Interviewer: The target is a Bacillota 2-dehydro-3-deoxyphosphogluconate aldolase/4-hydroxy-2-oxoglutarate aldolase: MKRVELLTKIEESGVIAVVRGASKEQGKRSCEALIQGGIKGIEVTFTLPNAAEVIRELVSENLDSSVVIGAGTVLDVTTARLAIMAGAEFIVSPTFDQATAEVCNLYQIPVLLQSFKSTIR

The starting minibinder is: QPLKVRFRFVGGGGSKKSIKRFLKRFKRNLRKLLKRVIKKGKDKGDDDDDKELMEILENLINVVDNFLKKIEDDDDDDQ

In silico complex, binder last:
């Protein structure tokens, strides 16, 4: 099942790099550098200009099946749908939104709730 | 909005030891990439794309170093 396969890829990545930036170009190049460095999980935040386009280009250009690319700072169903249509493989939302969860369920895309603090004791 | 990169650690491989090993390996890879970009600039002259990529790589290395410092200050028991 697609959702289970995606959850497995996310877990196997071990780490997701969360990227935001001032421009599409800066954001995309940062994701490419992260992937070339060995990162397998990429989260493009929707605070980044043209985030859906960045996701689309990363997904279409990616040759490594172990790399999973998703969307962060997804605040509503419209944004979730844009990310999914761009090819996002997971959605990170700060809070539960039923409409967002329903559209993600329809397309078998995992929804992750944002709860991380970078607290490594 | 300036460029910001953060890390979310996922899955059962989230022990401090495994995260530390990953971050050290990742930093080595980023340094290799940076060396290639610097060498390219010497051989073919600088351009704006190379300068931006060097900045991105330097920033990423700093982010990783900050995380490694936090982990190593807390726990250095694999010696």
């Amino acid at each position: 099942m697609k959702r289970v396969e995606l959850l497995t890829k996310i877990e196997e990545s071990g780490v997701i790099a969360v990227v935001r930036g001032a421009s599409k170009e800066q954001g995309k190049r940062s994701c490419e550098a992260l992937i070339q460095g060995g990162i397998k999980g990429i989260e493009v935040t929707f605070t980044l200009p043209n985030a859906a386009e960045v996701i689309r280009e990363l997904v279409s250009e990616n040759l490594d099946s172990s790399v999973v690319i998703g969307a962060g700072t997804v605040l509503d169903v419209t944004t979730a749908r844009l990310a999914i249509m761009a090819g996002a493989e997971f959605i990170v939302s700060p809070t539960f939104d039923q409409a967002t969860a329903e559209v993600c369920n329809l397309y078998q895309i995992p929804v992750l709730l944002q709860s991380f603090k970078s607290t490594i004791r | 909005q300036p460029l910001k990169v953060r890390f979310r650690f996922v899955g059962g491989g989230g022990s401090k030891k495994s995260i530390k090993r990953f971050l050290k390996r990742f930093k080595r890879n980023l340094r290799k990439l940076l060396k290639r970009v610097i060498k390219k600039g010497k051989d073919k002259g600088d351009d704006d794309d190379d300068k931006e990529l060097m900045e991105i790589l330097e920033n990423l290395i700093n982010v990783v170093d900050n995380f490694l410092k936090k982990i190593e200050d807390d726990d250095d028991d694999d010696q």

Where do they meet?

Designer: The binder's strand pairs with the target's strand around Ile16 to Arg20, while its helices cover the target helix around Arg29 to Gln36 and the following loop. All structures and outcomes here are computational predictions of the interface, not measurements.

Interviewer: What does Val10Ser + Leu53Met do?

Designer: Binder Val10 lies against target Ile10, Gly14 and Ile16, and Leu53 grazes target Arg29. The mutant is a better predicted binder and becomes the running best. Serine keeps that packing and adds hydrogen bonds to the target backbone at Ile10, Glu11 and Gly14, while methionine settles against Arg29. Either could explain the gain.

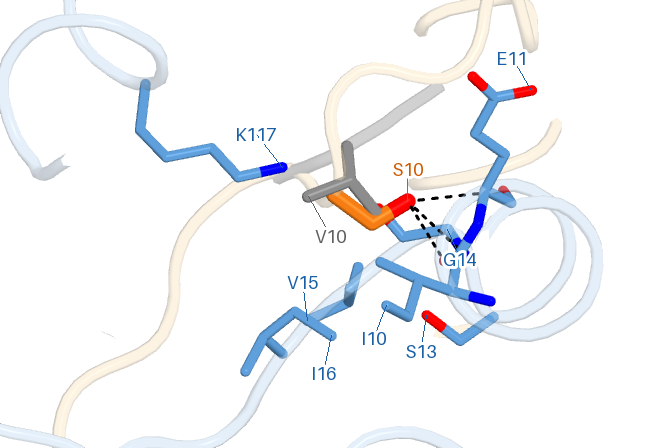
Val10Ser near target Ile10, Glu11 and Gly14, with the old side chain gray, the new one orange and target residues blue. Here and below, any dashes link polar atoms that lie close in one sampled model; the description keeps to bonds found in a majority of the models.

Interviewer: And Gln1Asn + Arg8Tyr + Leu30Phe?

Designer: Binder Gln1 makes a backbone bond with target Ala22. Arg8 covers target Ile16 and Val18 and forms a salt bridge with Glu43, while Leu30 skims target Ala33 and Gly37. This is a poorer predicted binder. Tyrosine reaches target Phe116 and Lys117 and phenylalanine meets target Leu34, but the Ala22 bond and salt bridge disappear. No single mutation can be blamed.

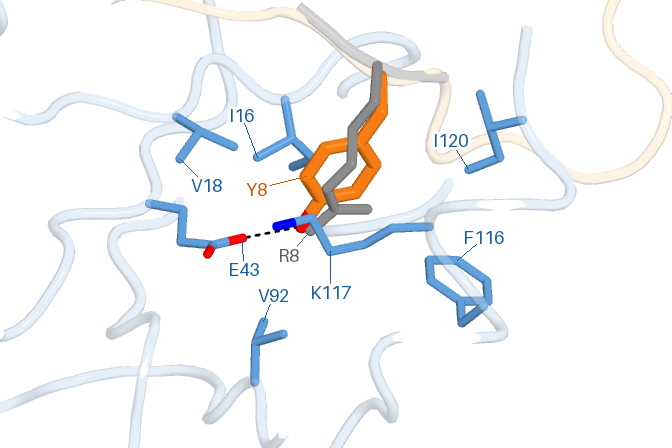
Arg8Tyr beside target Ile16, Val18, Glu43 and Phe116.

Interviewer: What about Ser10Gln + Glu52Thr?

Designer: Binder Ser10 bonds to the target backbone, and Glu52 pairs with target Arg29. The result is a poorer predicted binder. Glutamine loses serine's side-chain bonds, perhaps being too long, and threonine makes no lasting contact.

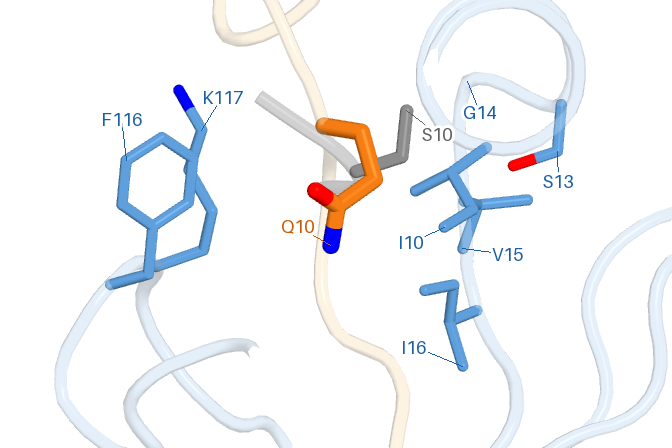
Ser10Gln near target Ile10, Gly14 and Ile16.

Interviewer: How does Arg6Ser + Arg8Tyr + Phe26Val fare?

Designer: Binder Arg6 rests on target Val18, Arg8 pairs with target Glu43, and Phe26 covers target Leu34, Gly37 and Ile39. Together the mutations give a better predicted binder, the new running best. Serine preserves the strand pairing, and valine fits against target Gly37, Gly38 and Ile39. Tyrosine spans target Ile16, Val18, Phe116 and Lys117 and hydrogen-bonds to Glu43. Its ring plausibly suits this largely nonpolar patch, though it also appears in a poorer mutant, so its partners matter.

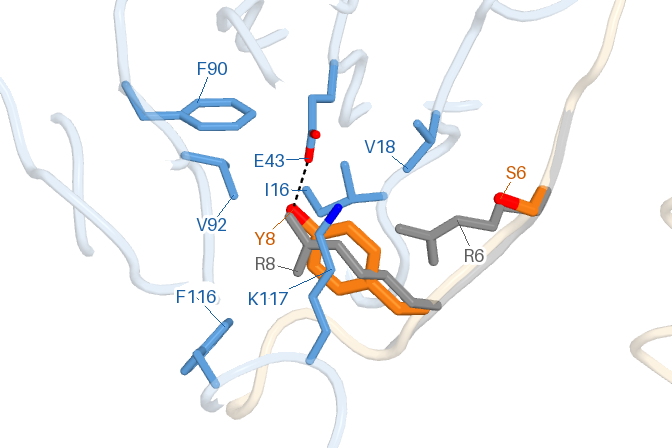
Arg8Tyr and Arg6Ser with target Ile16, Val18, Glu43 and Phe116.

Interviewer: Take Gln1Asn + Gly11Asn + Gly12Gln.

Designer: Binder Gln1 bonds to target Ala22, and the glycines brush target Phe116 and Glu11. Predicted binding is about the same, so the running best stays. The new residues make only glancing contacts, and the Ala22 bond seems dispensable.

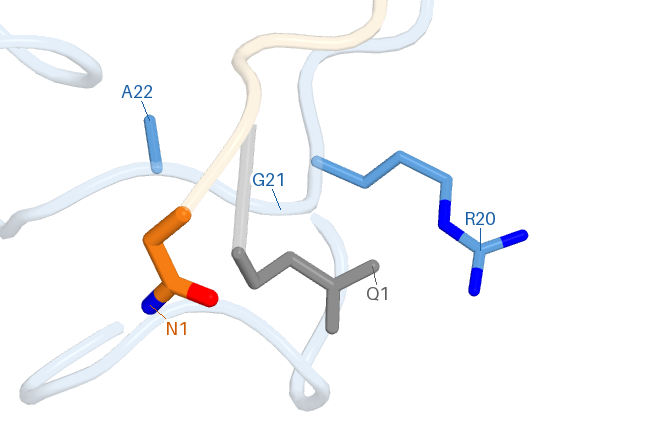
Gln1Asn beside target Arg20, Gly21 and Ala22.

Interviewer: What happens with Gly12Lys + Leu23Tyr?

Designer: Binder Gly12 is just within reach of target Glu11, and Leu23 of target Val15 and Ile39. The pair makes a poorer predicted binder. Tyrosine presses on Val15, lysine finds no salt bridge, and binder Ser10's contacts shift. The bulky ring may disturb the local fit.

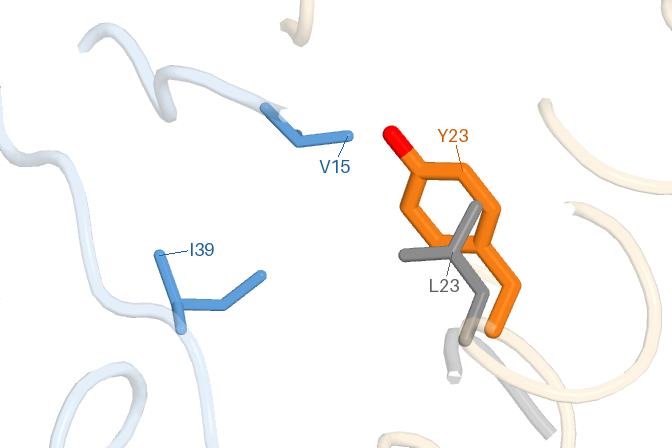
Leu23Tyr next to target Val15 and Ile39.

Interviewer: And Gly11Met + Glu52Gln?

Designer: Binder Gly11 grazes target Phe116, while Glu52 bonds to target Gln26 and Arg29. The prediction hardly moves. Methionine lies against target Ile10 and Glu11, and glutamine hydrogen-bonds to Arg29, suggesting that position 52 can do without a charge.

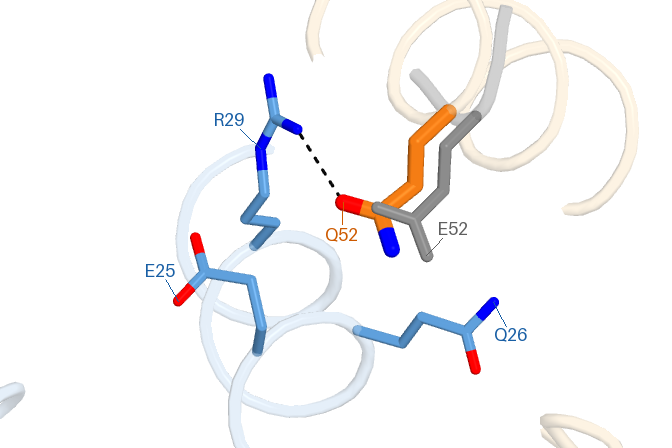
Glu52Gln with target Glu25, Gln26 and Arg29.

Interviewer: Does Lys16Phe + Leu57Tyr change anything?

Designer: Binder Lys16 has no lasting target contact, and Leu57 skims target Ala33. The mutant is a comparable predicted binder. Phenylalanine stays clear of the target, while tyrosine covers Ala33 and bonds to target Gln36. Binder Asp49 loses its backbone bond to target Arg29, possibly offsetting that.

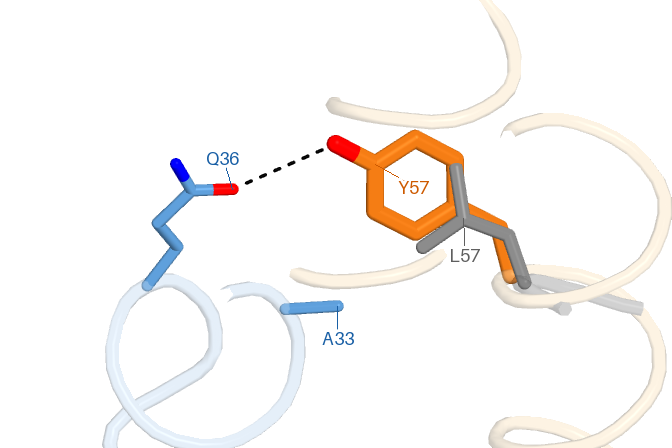
Leu57Tyr beside target Ala33 and Gln36.

Interviewer: How about Pro2Ala + Gly11Asn + Gly12Gln?

Designer: Binder Pro2 lightly meets target Arg20 to Ala22, and the glycines brush target Phe116 and Glu11. It is neither a better nor a poorer predicted binder. The replacements stay at the fringe too, which probably explains the tolerance.

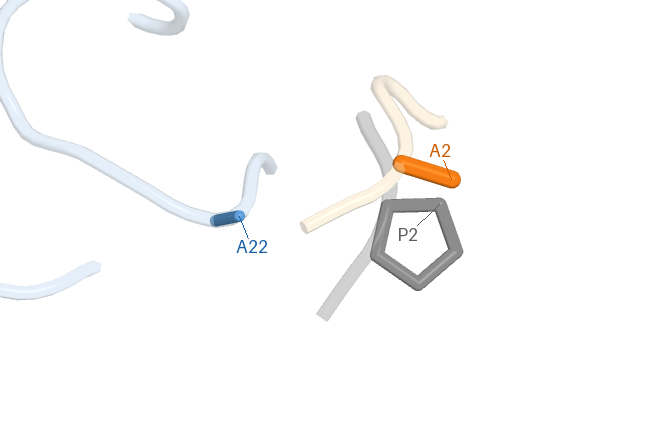
Pro2Ala near target Ala22.

Interviewer: What of Gln1Asn + Leu3Pro + Glu52Met?

Designer: Binder Gln1 bonds to target Ala22, Leu3 rests on target Ser30, and Glu52 engages target Gln26 and Arg29. Predicted binding holds level. All the replacements contact Gln26, and methionine also reaches target Glu25, perhaps making up for the lost salt bridge.

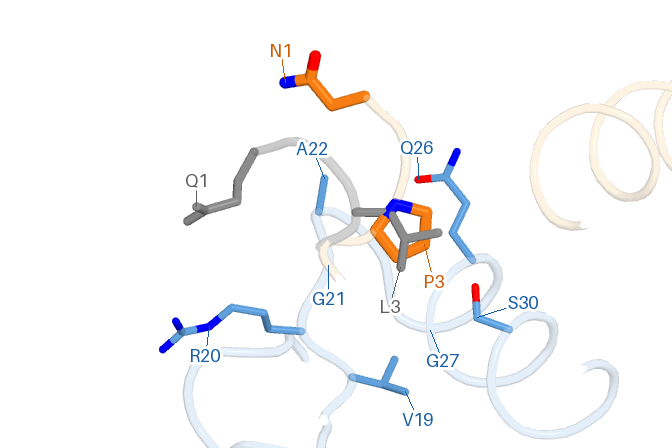
Leu3Pro and Gln1Asn near target Ala22, Gln26 and Ser30.

Interviewer: And Tyr8Gln + Leu30His + Leu60Trp?

Designer: Binder Tyr8 spans the patch around target Ile16 and Val18, Leu30 meets target Gly37, and Leu60 meets target Leu34. This is a far poorer predicted binder. Glutamine keeps only the backbone pairing, a likely cost. Histidine bonds to the backbone of target Ala33 and tryptophan reaches target Ala17, but both may crowd the area around Leu34.

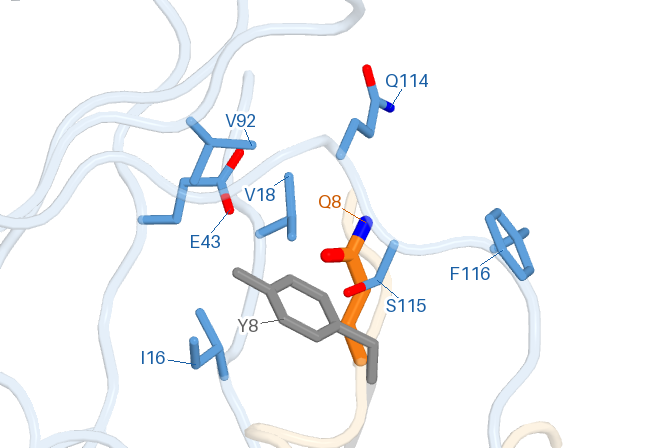
Tyr8Gln with target Ile16, Val18, Glu43 and Phe116.

Interviewer: What does Tyr8Phe + Ile19Met + Leu23Pro give?

Designer: Binder Tyr8 bonds to target Glu43 besides packing, while Ile19 and Leu23 graze target Val15. A poorer predicted binder results. Phenylalanine keeps much of the packing but cannot bond to Glu43, and positions 19 and 23 lose touch. Proline may also distort the helix, so the missing hydroxyl need not be responsible.

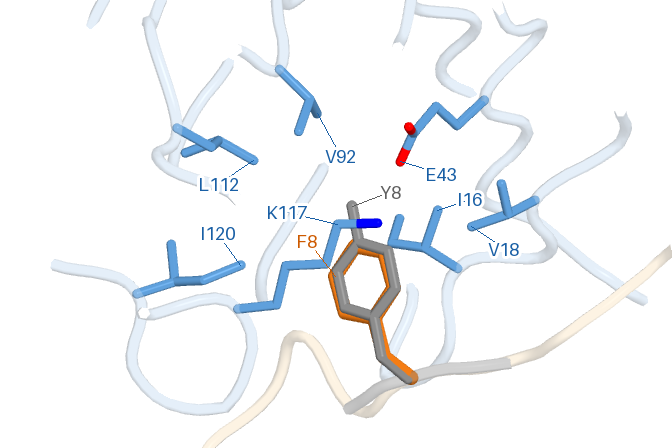
Tyr8Phe among target Ile16, Val18, Glu43 and Lys117.

Interviewer: And Lys4Asp + Tyr8Ile?

Designer: Binder Lys4 pairs its backbone with target Arg20, and Tyr8 reaches from target Ile16 to Glu43 and Phe116. The mutant ties with the running best, which stays. Aspartate gains a salt bridge to Arg20, and isoleucine still covers target Ile16, Val18 and Lys117. Either that packing suffices or the bridge compensates for lost contacts.

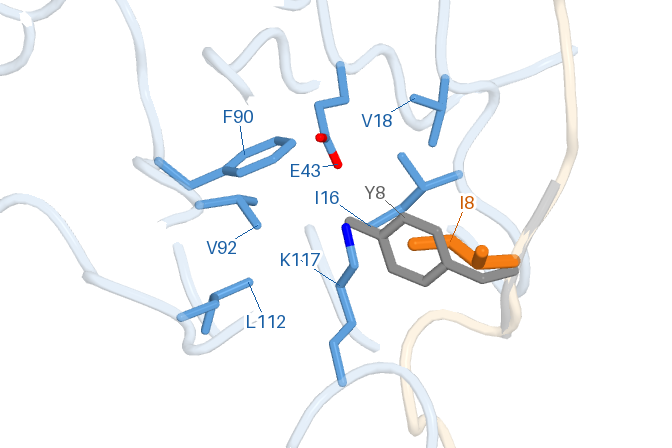
Tyr8Ile beside target Ile16, Val18 and Lys117.

Interviewer: Consider Arg25Leu + Met53Asp + Leu60Ala.

Designer: Binder Arg25 skims target Gly37, Met53 lies along target Arg29, and Leu60 sits on target Leu34. They yield a poorer predicted binder. Leu25 remains peripheral, and aspartate forms a salt bridge with Arg29, but alanine scarcely reaches Leu34. Lost nonpolar packing probably outweighs the charge pair.

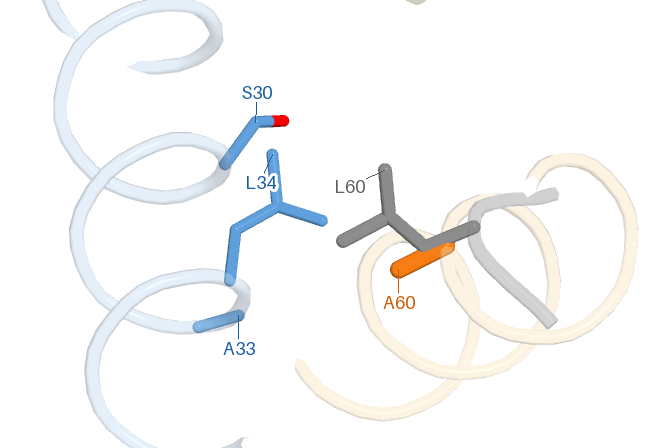
Leu60Ala near target Ser30, Ala33 and Leu34.

Interviewer: What about Gly12Arg + Asp49Arg?

Designer: Binder Gly12 brushes target Glu11, and Asp49 pairs with target Arg29. Predicted binding is essentially unchanged. Arg12 finds no stable partner. Arg49 sits near the like charge of Arg29 but bridges to target Glu25, which may balance it.

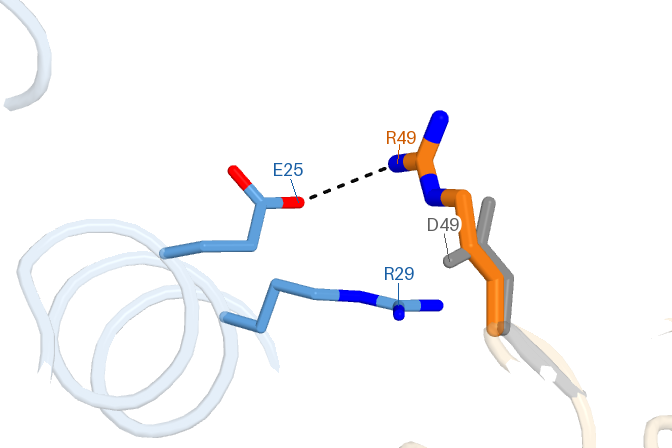
Asp49Arg with target Glu25 and Arg29.

Interviewer: And Val5Thr + Leu33Met?

Designer: Binder Val5 grazes target Val18, Val19 and Leu34, while Leu33 rests on target Gln36. This is an equivalent predicted binder. Threonine, shaped like valine, makes the same light contacts. Methionine adds target Ala33, but binder Leu30's packing and Asp49's salt bridge slip away.

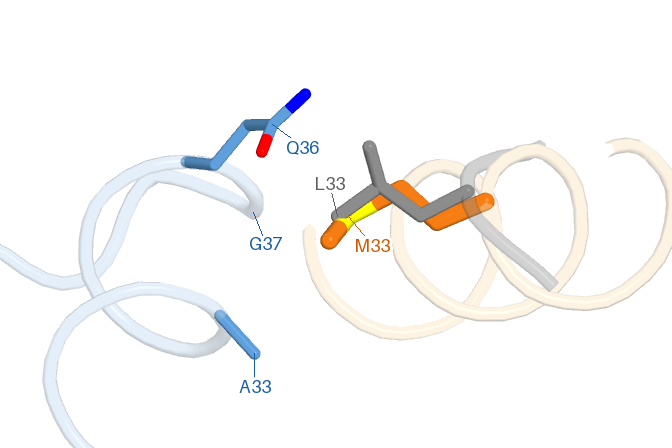
Leu33Met beside target Ala33, Gln36 and Gly37.

Interviewer: How does Phe7Gln + Ile19Leu + Glu52Lys turn out?

Designer: Binder Phe7 nestles against target Val15, Ala17 and Ile39, Ile19 skims target Gly14 and Val15, and Glu52 engages target Gln26 and Arg29. The mutant is a much poorer predicted binder. Glutamine leaves the nonpolar patch, leucine stays marginal, and lysine pairs with target Glu25. The binder shifts and its strand slips register, suggesting that Phe7 anchors it, though that mutation is never tested alone.

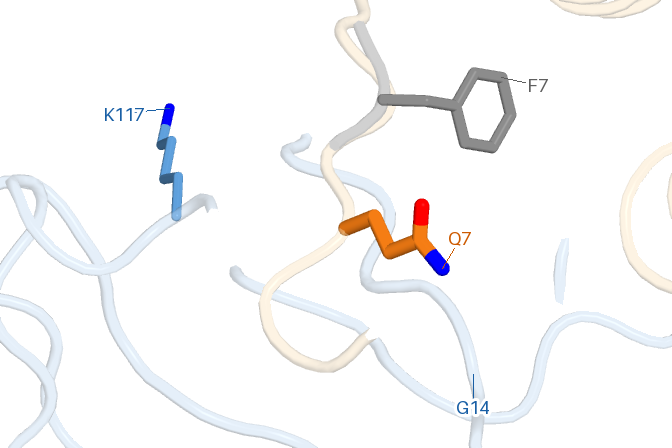
Phe7Gln near target Gly14 and Lys117, with the old binder laid onto the new pose.

Interviewer: Which design is best overall?

Designer: The one carrying Arg6Ser + Arg8Tyr + Val10Ser + Phe26Val + Leu53Met, a far better predicted binder than the start, with a confidently modelled interface: QPLKVSFYFSGGGGSKKSIKRFLKRVKRNLRKLLKRVIKKGKDKGDDDDDKEMMEILENLINVVDNFLKKIEDDDDDDQ

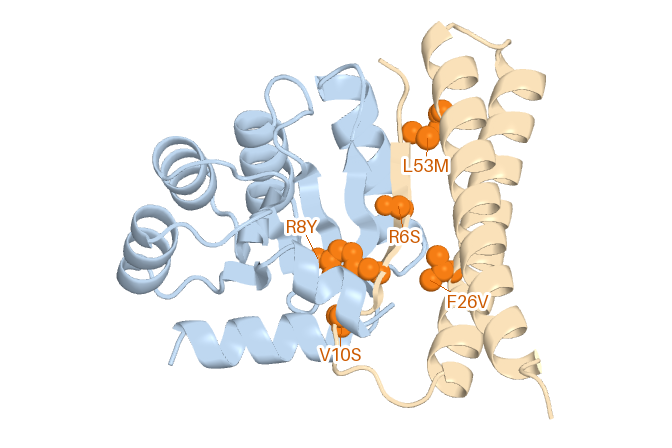
The final complex, with the target pale blue, the binder pale orange and side chains that differ from the start as orange spheres.

Interviewer: So what does this target want?

Designer: The predictions favor a strand paired in register with target Ile16, Val18 and Arg20, with caution due because the mutations come in groups. On the binder, they favor phenylalanine at 7, a side chain at 8 that covers target Ile16 and Val18, such as tyrosine, and a small hydrogen-bond donor at 10. In the helices, valine at 26 suits the target's glycine-rich loop, methionine at 53 suits target Arg29, and leucine at 60 suits target Leu34.

The binder's tip, its loop at 11 and 12, and position 49 appear tolerant, as does 52 with glutamine or methionine. The predictions disfavor mutants with glutamine at 7, 8 or 10, tyrosine or proline at 23, a ring at 30, or alanine or tryptophan at 60. Extra contacts at the rim bring no predicted gain here, so preserving the strand and its nonpolar packing comes first.